Interviewer: The target is STIG1, a protein from tomato, with this sequence: SVTNHTYSTTNSYTNVALSARKVVFPPPRQLGKDNSDDDDLICKTCKRLSEHRTCCFNYFCVDLFTNRFNCGSCGLVCIVGTRCCGGICVDIKKDNGNCGKCNNVCSPGQNCSFGLCVSA

The starting design is a helical minibinder of 88 residues: DDEDEAFIAFMKDFLSGNNREIFVKKINKMSYSEASRFANMVFNMMYESGSLSYLVDFLRALSKEIREKFLRSISKEAREILEEGLKQ

This is the structural model for those sequences.
């Protein structure tokens, strides 16, 4: 199983829990039950969460705008040290439009340096 | 971030659990390009987290047919790394 510190797994799939996560995982396999029913439910409901979510590999409901391992397209992995911002892999240490975190736009006259907006 | 770490942790749990049948069903339904993206995603997750042993052990437990399908789907560089691990 997975650690309970890194994602919220409940006996039900709630819209709040699903909408807050980059990836929705299938529930743990139990009691000889075929996992296909749980996979189908997740994929059937995936786009209800947002238009940027899709069911990747018929198993993961991911937000293509934020998931580093499925950025913009299923299986498009951002390299280490970059982040997925709006479906594009960006270097948050130097990208003026995503400085330090996604959507942190440096003011005119500033540049992103080491993840901080600084005066040029 | 926390969600990236959760995804890696989920994949490590998947590879170490009794999930061979699910994996086989999924990969056999994928097109070549989809299987390639999936396999390279799994490799990169385990490589960057220092957890390639999880993937090597999982591949060793698969039938030769499915293992070879996975290996043909990834980049040459990744395949060479995994093949070296499978010898050990």
């Amino acid at each position: 199983s997975v650690t309970n510190h890194t994602y919220s797994t409940t006996n039900s799939y709630t819209n709040v829990a699903l909408s807050a996560r980059k990836v929705v995982f299938p529930p743990p396999r139990q009691l000889g039950k075929d996992n296909s029913d749980d996979d189908d439910l997740i994929c059937k409901t995936c786009k209800r969460l947002s238009e940027h979510r899709t069911c990747c590999f018929n198993y993961f409901c991911v937000d293509l705008f934020t998931n580093r391992f499925n950025c913009g397209s299923c299986g498009l992995v951002c390299i280490v040290g970059t982040r997925c911002c709006g479906g594009i892999c960006v270097d948050i240490k130097k990208d003026n439009g995503n400085c330090g975190k996604c959507n942190n736009v440096c003011s005119p006259g500033q540049n992103c340096s080491f993840g901080l907006c600084v005066s040029a | 971030d926390d969600e990236d770490e959760a995804f890696i942790a989920f994949m490590k749990d998947f590879l170490s659990g009794n999930n061979r049948e699910i994996f086989v069903k999924k990969i056999n339904k994928m097109s070549y390009s989809e299987a390639s993206r999936f396999a390279n995603m799994v490799f990169n997750m385990m490589y960057e987290s220092g957890s390639l042993s999880y993937l090597v052990d999982f591949l060793r437990a698969l039938s030769k047919e499915i293992r070879e399908k996975f290996l043909r789907s990834i980049s040459k560089e990744a395949r060479e790394i995994l093949e070296e691990g499978l010898k050990q």

What is the site like?

Designer: It is mostly loops and strands, offering aromatic F57, Y59, F60 and F69, several valines, and charged D39 and R68. Every structure and outcome here is computed, and none is confirmed by experiment.

Interviewer: Does the binder substitution D2E improve binding?

Designer: No, predicted binding is neither better nor worse. In helix 1, D2 has no stable partner, and the longer glutamate only brushes target T6. The start remains the working design.

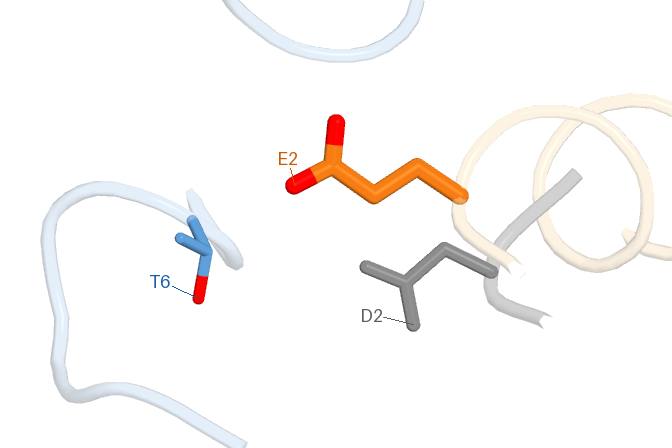
D2E is shown near target T6, with the old side chain gray, the new one orange and target residues blue. In every panel, a dashed line is a polar contact in that particular model; only those that persist from model to model count as bonds in the text.

Interviewer: Would R37E with N40D disrupt binding?

Designer: Yes, severely, in the prediction. In helix 3, R37 lies against target F57 and hydrogen-bonds to the backbone of target C74. Glutamate keeps only the packing. Position 40 makes no lasting contact either way. The added negative charge may be unfavorable, but neither substitution is isolated.

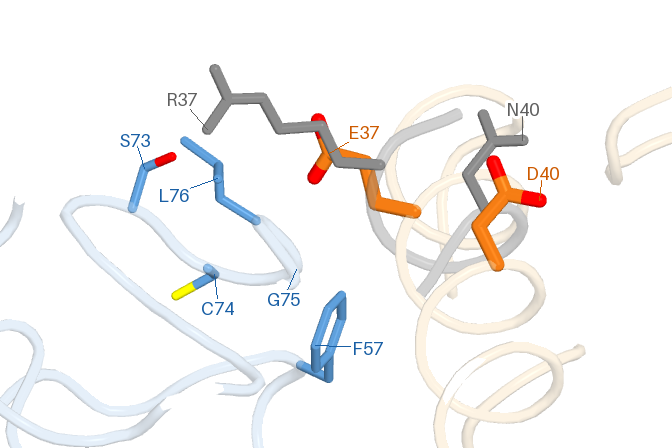
R37E and N40D are shown with target F57 and C74.

Interviewer: Is the M41I mutant a stronger or weaker binder than the working design?

Designer: Far weaker, as modelled. M41 extends from helix 3 to target F57, F69, G75 and V77, and with isoleucine the binder cannot be placed reliably. A shorter, branched side chain probably fits poorly where flexible methionine reaches.

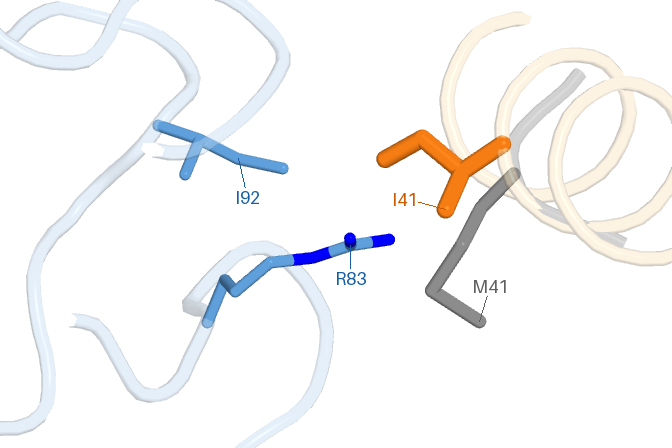
M41I is shown with the binders overlaid, beside target R83 and I92.

Interviewer: Is I22D with F38I an improvement?

Designer: No, a large predicted regression. I22 in helix 2 rests on target R29, and F38 in helix 3 on target F57. The mutant has no dependable placement. Lost aromatic packing or the new charge could be responsible.

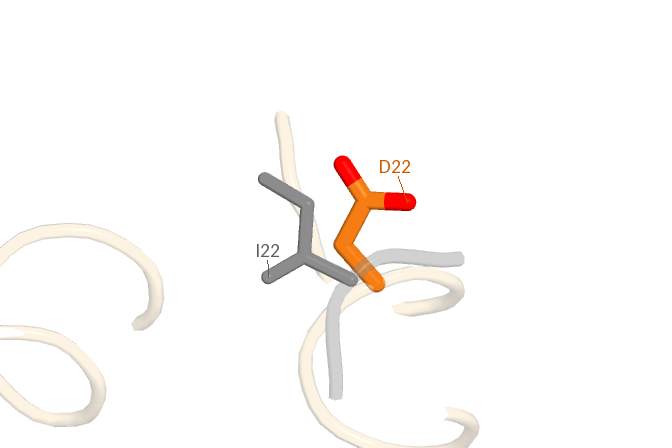
I22D is shown with no target residue close enough to draw.

Interviewer: Would F7Y with M41Q disrupt binding?

Designer: Yes, modelled binding is badly disrupted. F7 in helix 1 sits among target V23, F25, F60 and F69, and M41 also has nonpolar partners. The mutant's position is uncertain, perhaps because both substitutions bring polar groups into greasy surroundings.

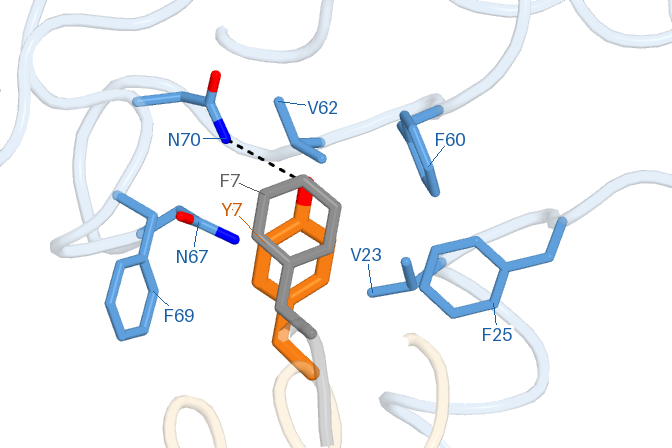
F7Y is shown among target V23, F25, F60 and F69.

Interviewer: Is F10Y stronger or weaker?

Designer: Neither, it is predicted to be about on par. This helix 1 ring keeps its packing with target F25, P26, Y59 and F60. Tyrosine adds hydrogen bonds to Y59 and the P26 backbone, which may only repay the cost of taking its hydroxyl out of water.

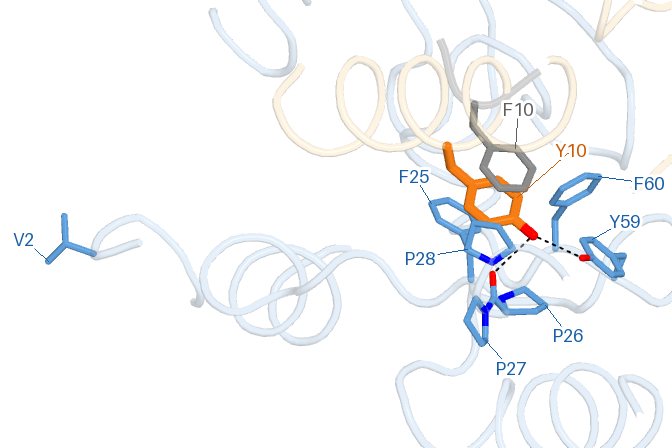
F10Y is shown with target F25, P26, Y59 and F60.

Interviewer: Does D4K with K64S improve binding?

Designer: No, the prediction is a regression. Lysine at position 4 in helix 1 still touches target F69 but loses aspartate's salt bridge to target R68, and the binder shifts. Position 64 in helix 5 has no stable contact either way, so the charge reversal is the likelier cause.

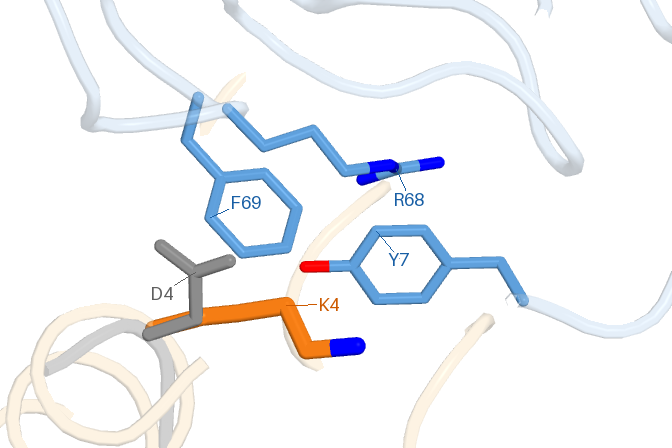
D4K is shown with the binders overlaid, beside target Y7, R68 and F69.

Interviewer: Would R37K disrupt binding?

Designer: No, computed binding looks undisturbed. Lysine still lies against target F57 but drops the bond to target C74. That bond therefore seems dispensable, and its loss alone is unlikely to explain the R37E and N40D result.

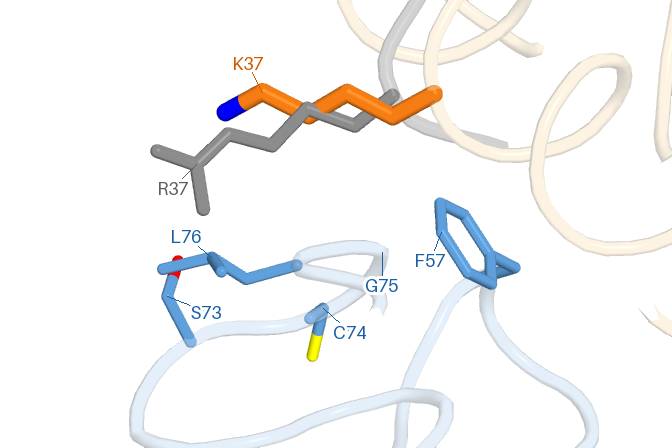
R37K is shown with target F57 and C74.

Interviewer: Is F14L stronger or weaker?

Designer: About level, as predicted. F14 in helix 1 contacts target Y59, while leucine reaches both Y59 and F60. Elsewhere, binder K26 loses its salt bridge to target D39. A ring appears optional at position 14.

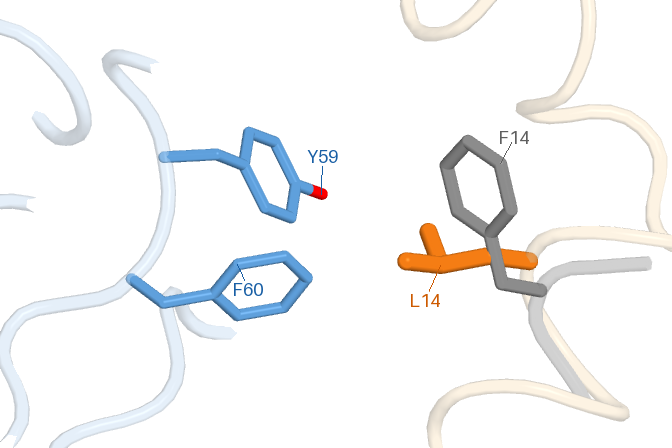
F14L is shown with target Y59 and F60.

Interviewer: Is E34D with N44K an improvement?

Designer: Yes, a slight predicted improvement, and this mutant becomes the working design. Both sit in helix 3. Position 34 grazes target F57 with either acid, while K44 settles against target V77, which asparagine hardly reaches. Binder F38 also gains target F60. Lysine's long hydrocarbon stem may help, though the two effects cannot be separated here.

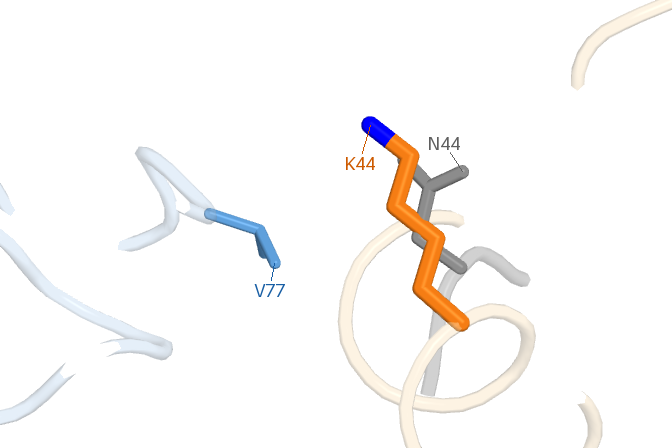
N44K is shown with target V77.

Interviewer: Would D4K with R37K disrupt binding?

Designer: Yes, predicted binding suffers. K4 replaces the salt bridge to target R68 with a nearby like charge, and K37 loses hydrogen bonds to target S73 and C74. Since R37K alone is tolerated in the starting design and both D4K mutants fall behind, position 4 probably needs its negative charge.

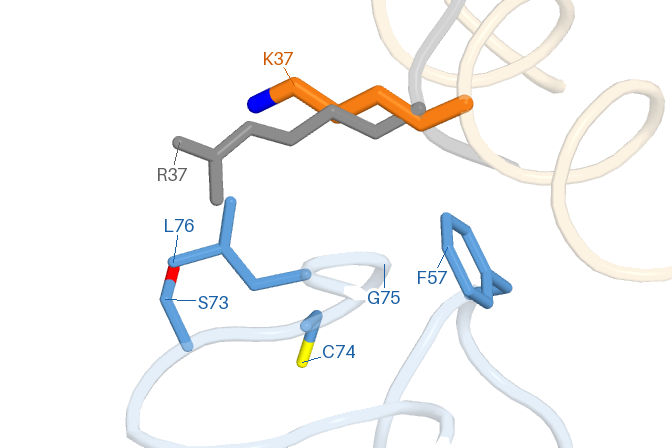
R37K is shown with target F57, S73 and C74.

Interviewer: Is F23A stronger or weaker?

Designer: Slightly stronger in the prediction, so it joins the working design. Neither side chain at this helix 2 position holds a target contact. Binder F7 gains target V62 and binder F14 gains target F60, so removing bulk may let the helices settle differently.

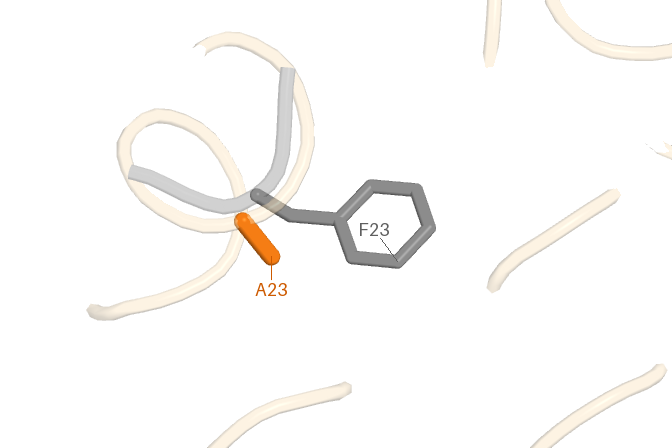
F23A is shown with no target residue close enough to draw.

Interviewer: Does A6L with D34E improve binding?

Designer: No, modelled binding is much the same. In helix 1, A6 skims target F25, whereas leucine meets target V23 as binder F7 lets go of it, perhaps an even trade. E34 lies more fully against target F57. Neither substitution is kept.

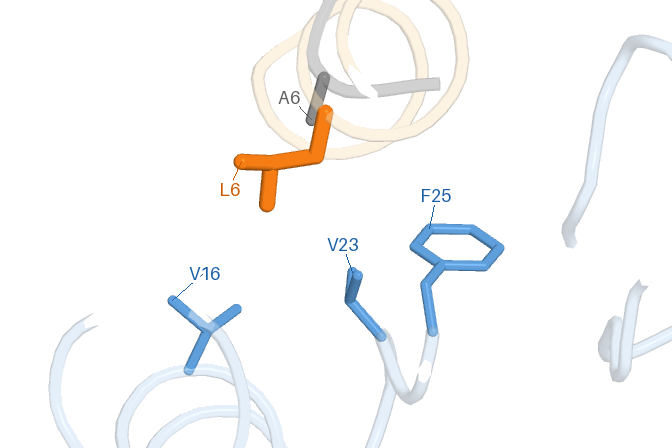
A6L is shown with target V16, V23 and F25.

Interviewer: Would F10L with E48I disrupt binding?

Designer: Yes, the predicted loss is large, and no reliable arrangement emerges. F10 contacts target F25, P26, Y59 and F60, while E48 in helix 3 pairs with target R68 and leans on target V80. The mutant gives up both a ring and a charge, and either could matter.

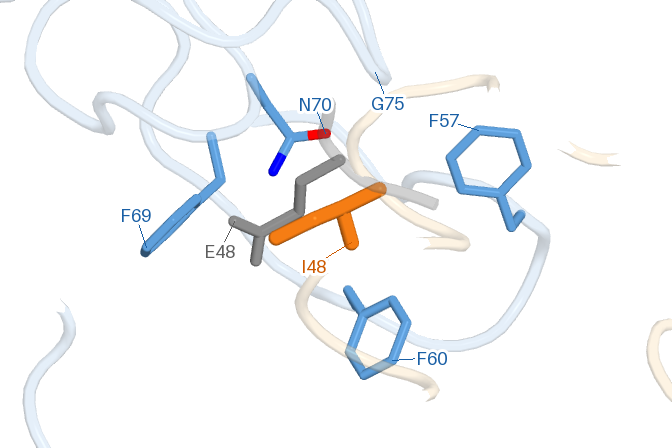
E48I is shown with the binders overlaid, beside target F57, F60 and F69.

Interviewer: Is D2E stronger or weaker than the current working design?

Designer: Neither, by prediction. Aspartate has no regular partner, and glutamate merely grazes target A20, so D2 stays.

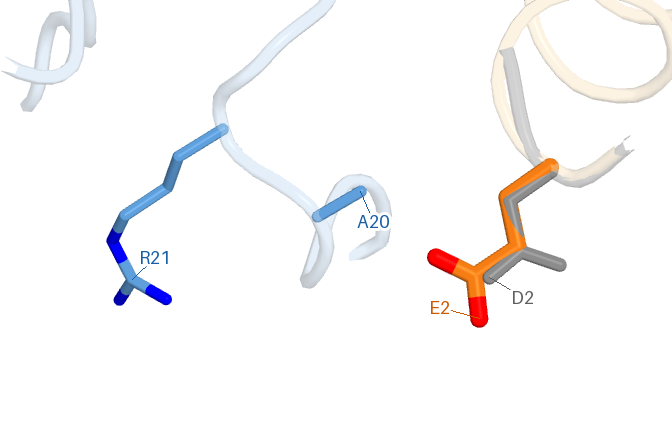
D2E is shown with target A20 and R21.

Interviewer: Is F14Q with I22K an improvement?

Designer: Yes, predicted binding improves, and both enter the working design. F14 lies against target Y59 and F60; glutamine keeps only Y59 but adds a hydrogen bond to it. K22 gives up isoleucine's packing with target R29 and Y59 and just reaches target D39. The binder shifts, bringing its F38 onto target Y59 and its M41 onto target F60 in place of F57. The new bond or the repacking may explain the gain, but neither substitution can take sole credit.

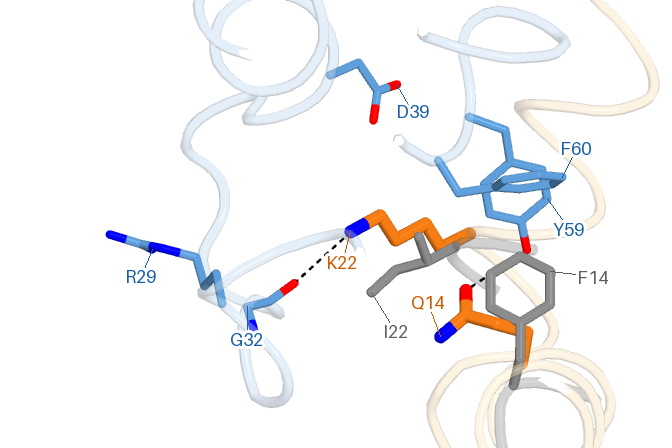
F14Q and I22K are shown with target R29, D39, Y59 and F60.

Interviewer: Would D2E with S33E disrupt binding?

Designer: No, it looks undisturbed in the prediction. The binder moves and its previously free position 2 meets target L18, while position 33 in helix 3 remains without a stable partner. The working design stands.

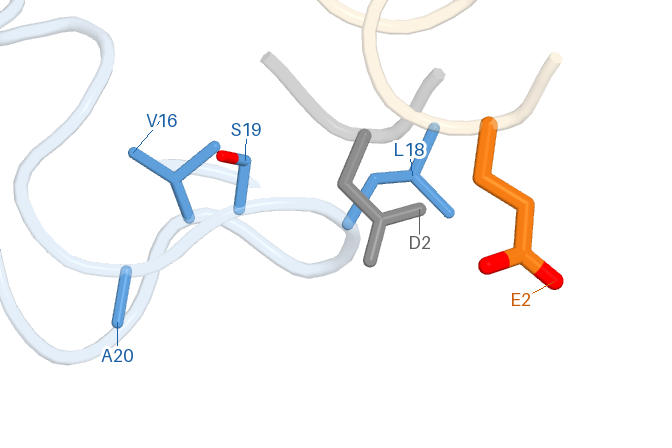
D2E is shown with target L18 and S19.

Interviewer: Is D2E with I27V stronger or weaker?

Designer: Expected binding is about on par, so neither is kept. E2 gains packing and a hydrogen bond with target S1, and position 27 in helix 2 has no lasting contact either way. Glutamate finds a different neighbor in each D2E mutant, which suggests those contacts are incidental.

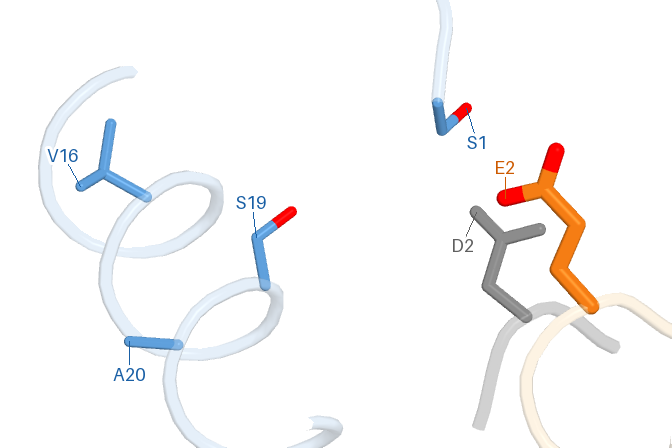
D2E is shown with target S1, V16, S19 and A20.

Interviewer: Does D1E improve binding?

Designer: No, it is predicted to be neither better nor worse. Either acid at the binder's tip only brushes target R83, and although the binder shifts, the extra length brings no evident benefit.

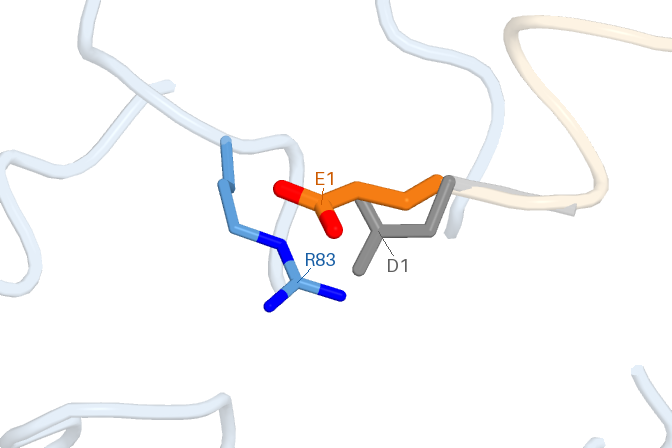
D1E is shown with target R83.

Interviewer: Which design is best overall?

Designer: The one carrying F14Q, I22K, F23A, E34D and N44K. Its predicted binding is far better than the start's, and its interface is modelled with confidence. Its sequence is: DDEDEAFIAFMKDQLSGNNREKAVKKINKMSYSDASRFANMVFKMMYESGSLSYLVDFLRALSKEIREKFLRSISKEAREILEEGLKQ

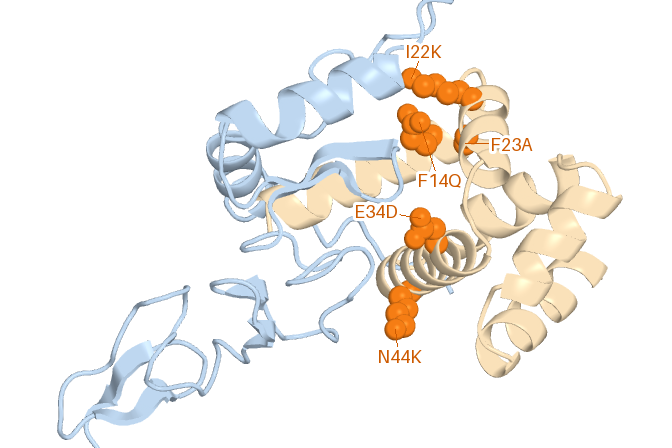
The final complex has the target in pale blue and the binder in pale orange, with side chains that differ from the start as orange spheres.

Interviewer: What does this target want from a binder?

Designer: The predictions favor a hydrophobic face over target F57, Y59, F60 and F69. The binder supplies F7, I8, F10 and M11 from helix 1, M30 from a loop, and F38, M41 and M45 from helix 3. Flexible methionine at 41 has the most direct support, while the case for phenylalanine at 7 and 38 and a ring at 10 rests on paired substitutions.

Around that face, they favor acids at binder positions 4 and 48 for target R68, and long positive side chains at 37 and 44 lying against target F57 and V77. Binder K26 pairs with target D39, and binder Q14, introduced together with K22, hydrogen-bonds to target Y59. A small residue at binder position 23 is slightly preferred.

They argue against isoleucine at binder position 41 and, less directly, against reversing the charge at 4 or 37 or making the hydrophobic center polar. Lengthening the acids at positions 1 and 2 offers no predicted gain.